Student: How does a nanobody grip a mostly helical surface where greasy and aromatic side chains lie among charged ones? The target is LYR motif-containing protein 9 from Echeneis naucrates: MSPLAGAQLIHTPVQLYRYLLRCCKLLPTPAMQHHYRHAIRQGYRSHSDEDDPERIQMIIQRAITDADWILDKVRMTSI

The starting nanobody is: QVQLVESGGGLVQAGGSLRLSCAASGRNYEILPAGWFRQAPGKERDIVAAILSYDGSTYYADSVKGRFTISRDNAKNTVYLQMNSLKPEDTAVYYCNAKLSSKGTGETVDSWGQGTQVTVSS

Co-folded model of the target and the binder:
């Protein structure tokens, strides 16, 4: 289940990039946010020349799954 | 039902090392994001380390940075936690959690392992 509204509307790499940056702002510390912002940018570059539509959608869904999972699991820690 | 199976726990002296493994029990599932969590008696379960599927990026709790390394072997469908410079404070049951994707349908499931005990003696 996605932690942010609009995940089901993500169909393009740019839309994904913006979604992941929003997810990054929900991380509990600035150090985590800095780390994952860098990782998001690197992931965007590493897939930037993919032009197979099925591959692009798989990459998008995988990235959304990762983001939703890490936010869910970070929230499990002690409060 | 798909299961995650942890192994590699045990008793070790402070300063020692252990490597934990987490493997999916079925060939029809791919491990996507995965992580290691630990729980001491009477405490909440805390995240220790995570590895993401999109780009392989990793996260570590501050208490384990520099000592623990999470990694994955996609060919073996297995996630590892290498634990070095162990301290008595690391004593806990360690659990693996992952989002598993069915190769046939693409459906995902959140799955926990059974836990493996790690005990670090002084």
């Amino acid at each position: 289940m996605s932690p942010l509204a609009g995940a089901q509307l993500i169909h393009t790499p740019v839309q994904l990039y913006r979604y992941l940056l929003r997810c990054c702002k929900l991380l509990p510390t600035p150090a985590m946010q800095h780390h994952y912002r860098h990782a998001i940018r690197q992931g965007y570059r590493s897939h930037s020349d993919e032009d197979d539509p099925e591959r692009i959608q798989m990459i998008i869904q995988r990235a959304i799954t990762d983001a939703d999972w890490i936010l869910d699991k970070v929230r499990m820690t002690s409060i | 039902q798909v299961q995650l199976v942890e192994s590699g726990g045990g008793l070790v002296q402070a300063g020692g090392s252990l490597r934990l493994s987490c493997a999916a029990s079925g060939r029809n599932y791919e491990i996507l994001p995965a992580g290691w969590f630990r729980q001491a008696p009477g405490k909440e379960r805390d995240i220790v380390a995570a590895i993401l599927s999109y780009d392989g990026s990793t996260y570590y709790a501050d208490s384990v940075k520099g000592r623990f390394t999470i990694s994955r072997d996609n060919a073996k469908n297995t996630v590892y936690l290498q634990m070095n410079s162990l301290k008595p404070e690391d004593t806990a049951v360690y659990y693996c959690n992952a989002k598993l994707s069915s190769k046939g349908t693409g459906e995902t499931v959140d799955s926990w392992g059974q836990g493996t005990q790690v005990t670090v003696s002084s």

Tutor: It has to cover nonpolar patches without stranding polar groups. Every structure and effect here is computed, and none is measured. Numbering runs sequentially along each chain, not by an antibody scheme. Substitutions are always in the binder, and each trial is compared with the current lead, initially the starting design.

Student: Are P33->K and A34->V in CDR1 worth making?

Tutor: Probably not; binding is predicted to fall. Binder P33 rests against target T65, D66 and W69, while A34 grazes W69. The variant has no reliable pose, so neither substitution can be singled out.

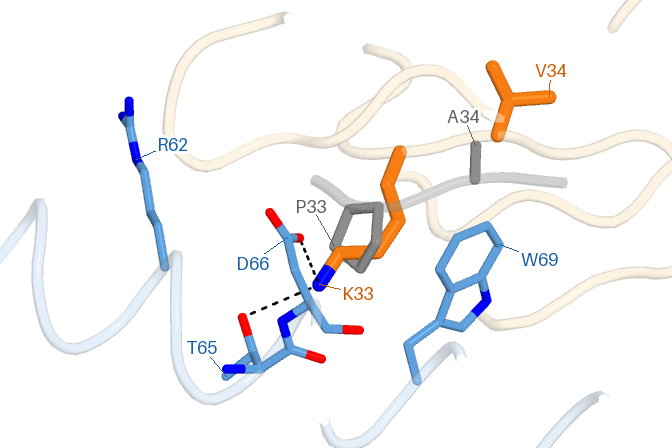
P33->K and A34->V by target R62, T65, D66 and W69, with old side chains gray, new ones orange and target residues blue. These views use one predicted model apiece and draw its polar contacts as dashes; a bond that most other predictions lack is treated as absent in the text.

Student: What is the effect of S53->G with S57->I in CDR2?

Tutor: Neutral, as predicted. Glycine loses serine's side-chain hydrogen bond to target D66 but keeps the backbone one, and isoleucine settles against target A39. The serine hydroxyl may be dispensable, or the changes may cancel.

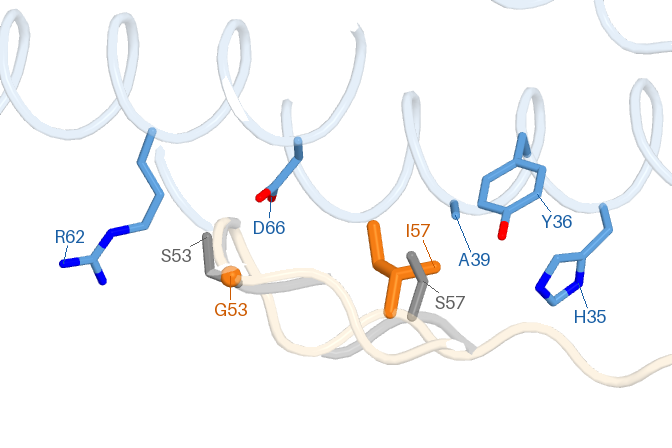
S53->G and S57->I near target H35, Y36, A39, R62 and D66.

Student: Do P33->S and A34->P weaken the interaction?

Tutor: Yes, severely, in the prediction. No dependable pose emerges. Moving proline along by one residue removes its ring from target W69 and plausibly reshapes the loop.

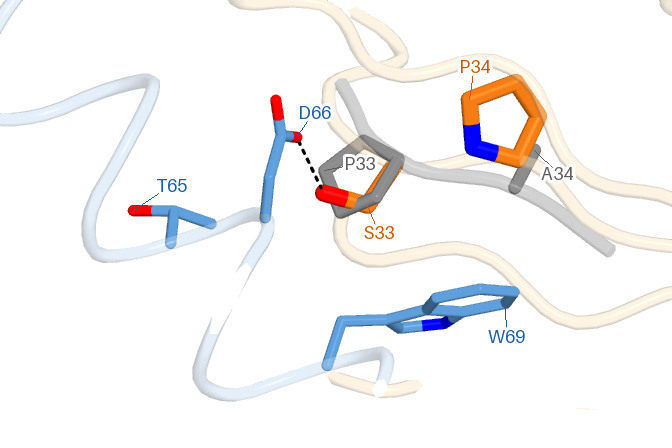
P33->S and A34->P beside target T65, D66 and W69.

Student: What is the net effect of S53->V and Y59->N in CDR2?

Tutor: No net effect is expected. Valine keeps the backbone bond to target D66 and adds contact with R62. Asparagine gives up tyrosine's packing on target M32 and Y36, only brushing H35. A gain may offset a loss.

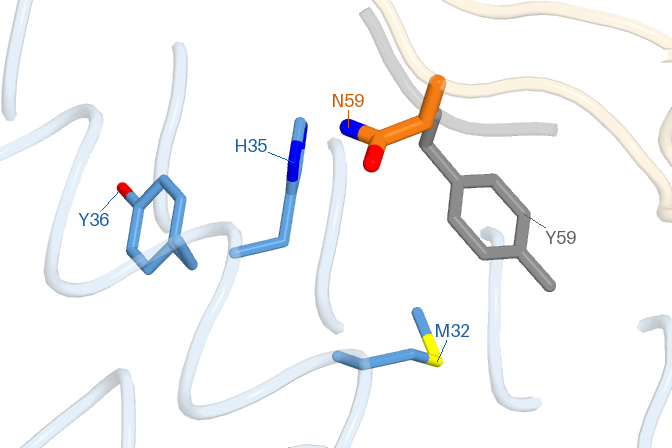
Y59->N near target M32, H35 and Y36.

Student: Do E30->Q in CDR1 and S57->G leave the target bound more firmly?

Tutor: No, about as firmly, by prediction. Glutamine loses the salt bridge to target R62, and glycine drops faint contacts with Y36 and A39. That ion pair apparently contributes little, as is common when water competes.

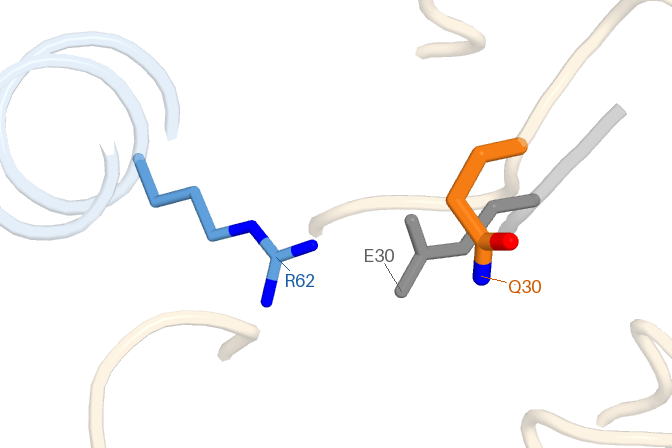
E30->Q beside target R62.

Student: Are L52->F and T58->K in CDR2 worthwhile?

Tutor: Not for binding; no change is expected. Phenylalanine keeps leucine's contacts with target Y36, D66 and W69 and reaches I70, though some packing elsewhere is lost. Position 58 bonds to target H35 through its backbone, which lysine does equally well.

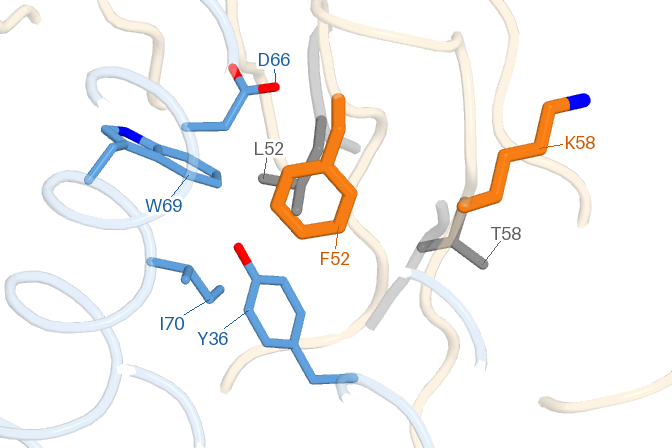
L52->F and T58->K by target Y36, D66, W69 and I70.

Student: What is the effect of Y54->F in CDR2 with S101->L in CDR3?

Tutor: Positive, in the prediction, and this becomes the current lead. The ring stays among target G43, H47, I59 and A63, trading hydrogen bonds to the G43 and Y44 backbone for packing on Y44. Neither residue at binder position 101 makes steady contact. I suspect the pocket prefers a nonpolar ring, though the pairing prevents proof.

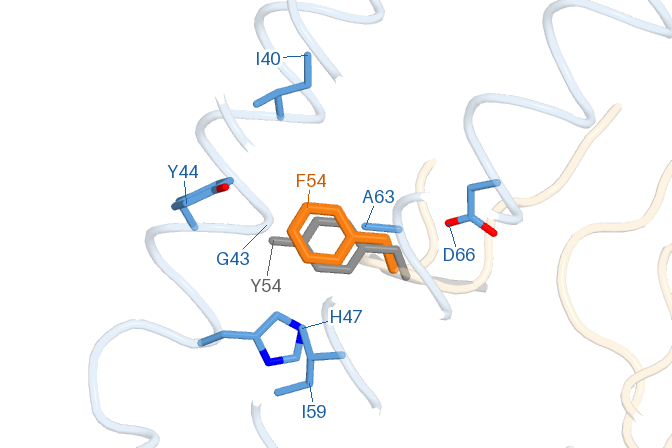
Y54->F among target I40, G43, Y44, H47, I59, A63 and D66.

Student: Do P33->T and A34->W weaken the interaction?

Tutor: Yes, a large loss is predicted, and the binder cannot be placed with confidence. Proline's fit against target T65, D66 and W69 goes, and tryptophan may crowd the neighboring spot.

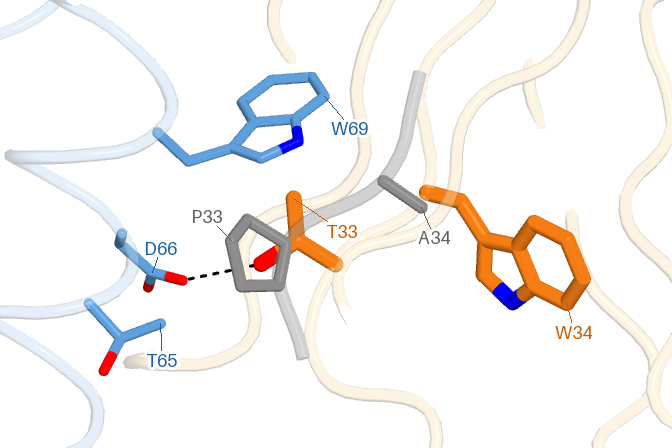
P33->T and A34->W near target T65, D66 and W69.

Student: What is the net result of L32->I with P33->K in CDR1?

Tutor: A large net loss in predicted binding, with no trustworthy pose. Binder L32 normally lies against target R62 and T65. Since A34 is untouched this time, suspicion falls on losing proline, the common thread in these CDR1 setbacks.

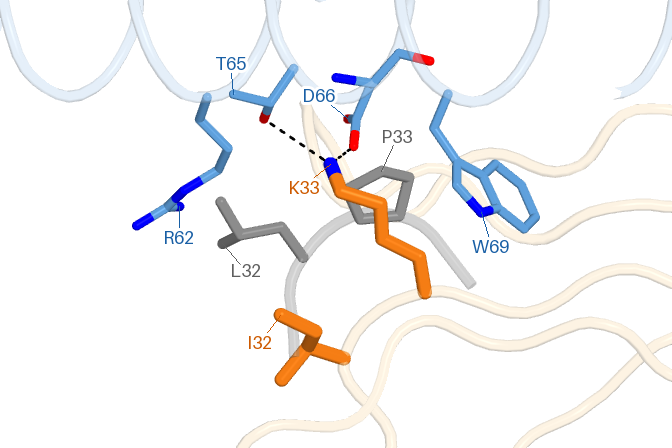
L32->I and P33->K beside target R62, T65, D66 and W69.

Student: Do N97->F and D110->W in CDR3 hold the target more firmly?

Tutor: No, far less firmly, by prediction. In the current lead, N97 hydrogen-bonds to target W69 and D110 pairs with target K73. The variant's placement is uncertain, but two bulky rings seem poor replacements for those polar partners.

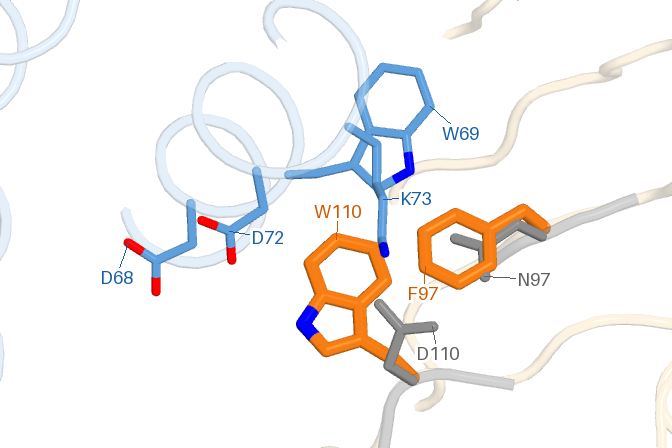
N97->F and D110->W near target D68, W69, D72 and K73.

Student: Is L32->V with Y59->W worth it?

Tutor: Probably, yes. A gain is predicted, and both are carried forward. Valine preserves contact with target R62 and T65. Where the current lead's tyrosine packs only on target M32, tryptophan also covers H35 and Y36, so its broader face is the likelier contributor.

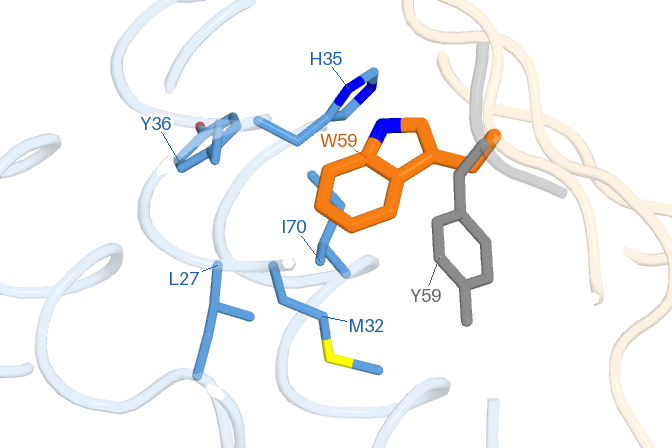
Y59->W by target L27, M32, H35, Y36 and I70.

Student: What is the effect of F54->A with T58->S?

Tutor: Strongly negative, as modelled. Alanine keeps target A63 and the backbone bond to D66, but loses L20, G43, Y44, H47 and I59. Serine retains the backbone bond to target H35, so the emptied pocket is the probable cause.

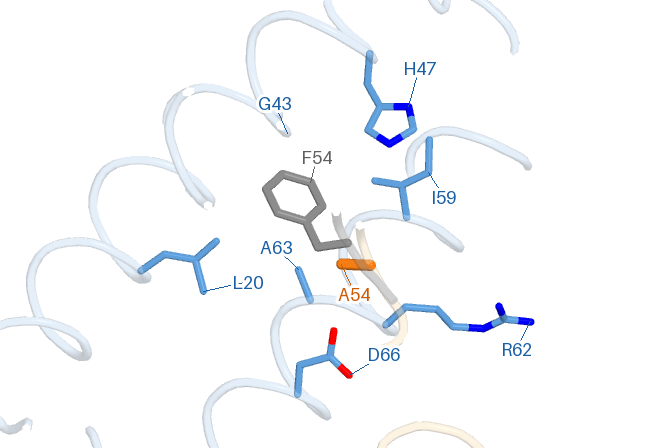
F54->A among target L20, G43, H47, I59, R62, A63 and D66.

Student: Do S53->K and T58->S weaken the interaction?

Tutor: No, it is predicted to tighten, making this the current lead. Lysine drops the side-chain bond to target D66, keeps the backbone one and lies along R62, presumably using its hydrocarbon stem. Serine still bonds to target H35. Binder F54 now reaches target L16, and L101 meets Q61. Valine also touched R62 without an overall gain, so that contact may not be the whole explanation.

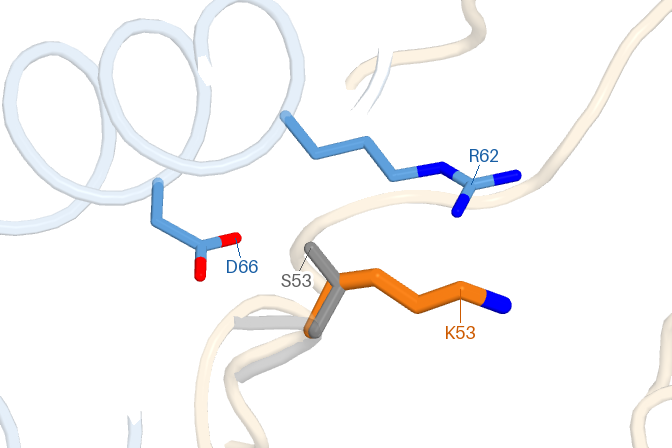
S53->K beside target R62 and D66.

Student: What is the net effect of N97->P and D110->H?

Tutor: A large predicted loss, with no convincing pose. Proline cannot reproduce asparagine's hydrogen bond to target W69, and histidine lacks the negative charge for K73. Either could be responsible.

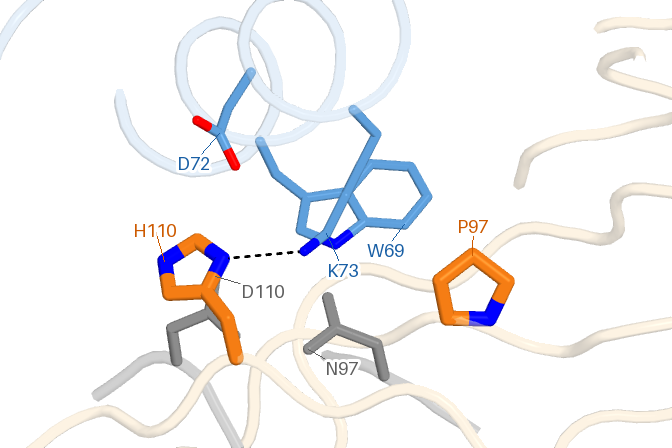
N97->P and D110->H near target W69, D72 and K73.

Student: Do F54->Y and D55->N in CDR2 bind the target more firmly?

Tutor: No, much less firmly, in the prediction. Tyrosine occupies the same pocket and bonds to the target Y44 backbone. Asparagine bonds to the target A39 backbone but loses Q42, while binder W59 loses target Y36 and I70. New hydrogen bonds may not repay the cost of burying polar groups, though the contacts hardly explain so large a drop.

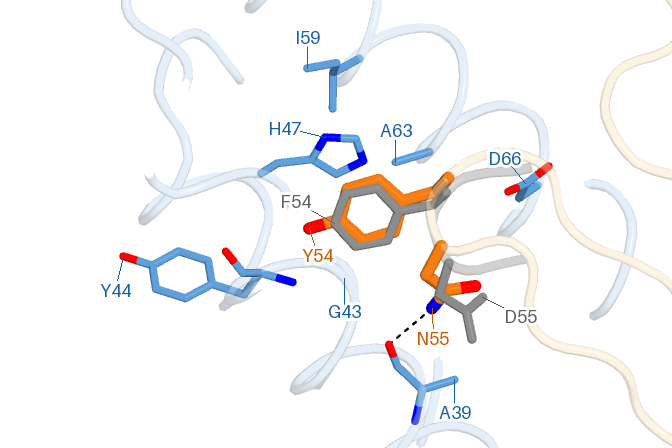
F54->Y and D55->N by target A39, G43, Y44, H47, I59, A63 and D66.

Student: Are L52->T and W59->V worth trying?

Tutor: Probably not; predicted binding falls steeply. Threonine touches target D66 and I70 but loses Y36. Valine merely skims target H35 and I79, where tryptophan covers M32, H35, Y36 and I70. Asparagine at 59 was tolerated earlier, so uncovering Y36 from both positions may be what hurts.

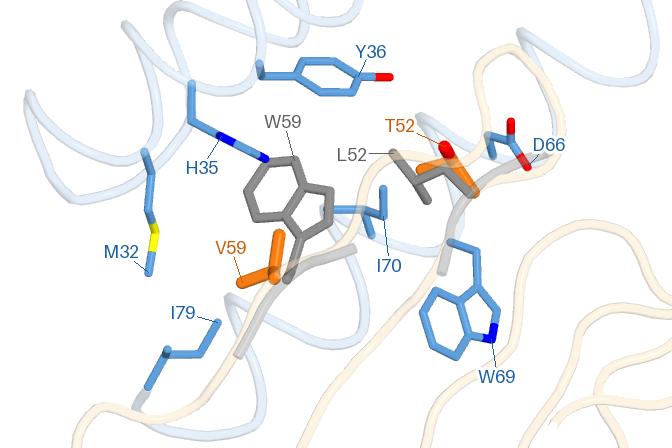
L52->T and W59->V near target M32, H35, Y36, D66, W69, I70 and I79.

Student: What is the effect of E30->Y with K99->Y in CDR3?

Tutor: Neutral, by prediction. Binder Y30 replaces the salt bridge to target R62 with a hydrogen bond and packing. Y99 keeps target T65 and W69, adds D68, and hydrogen-bonds to D72 and K73. Meanwhile binder F54 and W59 lose target L16 and M32 respectively. More contacts need not mean better binding.

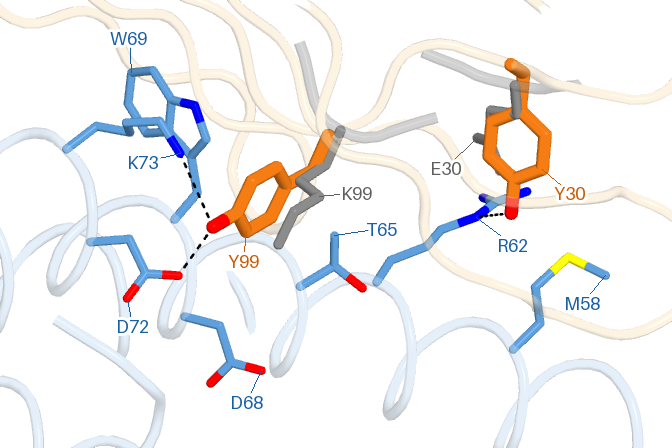
E30->Y and K99->Y by target M58, R62, T65, D68, W69, D72 and K73.

Student: Do F54->W and D110->A weaken the interaction?

Tutor: Yes, greatly, as computed. Tryptophan keeps the pocket contacts and adds target I40, while alanine loses the salt bridge to target K73. The missing charge is a natural suspect, but an oversized ring could also contribute.

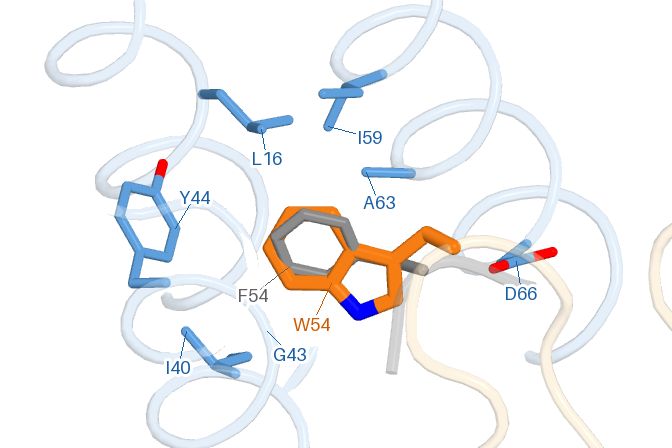
F54->W among target L16, I40, G43, Y44, I59, A63 and D66.

Student: What is the net effect of G35->D in CDR1 with D110->E?

Tutor: A large net loss is predicted, and the pose is unresolved. Binder G35 just touches target W69, so aspartate may crowd it. Glutamate keeps the charge for target K73 but is longer, with the like-charged D72 nearby. The two effects cannot be separated.

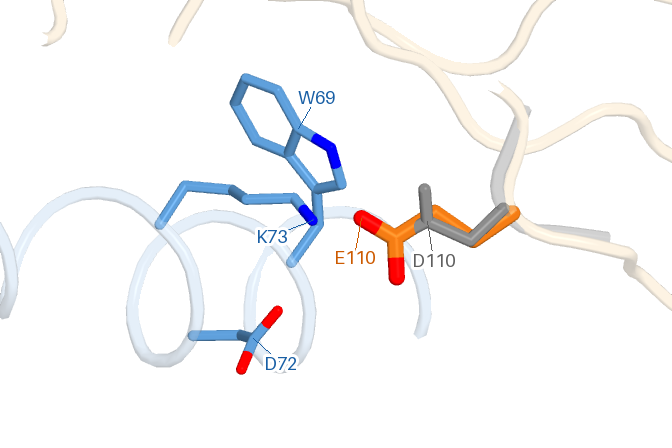
D110->E, with the variant laid onto the earlier design's pose, near target W69, D72 and K73.

Student: Which design comes out best overall?

Tutor: The one carrying L32->V, S53->K, Y54->F, T58->S, Y59->W and S101->L. Its modelled interface is confident, and its predicted binding is far better than the start's: QVQLVESGGGLVQAGGSLRLSCAASGRNYEIVPAGWFRQAPGKERDIVAAILKFDGSSWYADSVKGRFTISRDNAKNTVYLQMNSLKPEDTAVYYCNAKLLSKGTGETVDSWGQGTQVTVSS

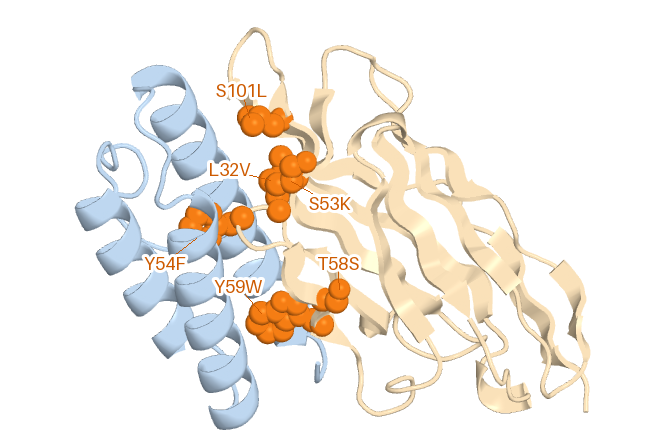
The final complex, with the target pale blue, the binder pale orange and side chains that differ from the start as orange spheres.

Student: So what does this target want from a binder?

Tutor: The predictions favor phenylalanine at binder position 54, filling the pocket lined by target L16, L20, G43, Y44, H47, I59 and A63. They favor a broad aromatic at 59 and a hydrophobic residue at 52, together covering target Y36. Around target W69, they favor keeping P33, small residues at 34 and 35, N97 as a hydrogen-bond partner, and D110 paired with target K73.

Binder positions 53 and 58 form backbone bonds to target D66 and H35 and accept varied side chains, with lysine and serine in the best design. Positions 30, 57 and 99 also appear tolerant. The predictions argue against emptying the pocket, shrinking 52 and 59 together, or disturbing P33 or the polar pair at 97 and 110. Because substitutions come in pairs, each single-position preference remains an inference.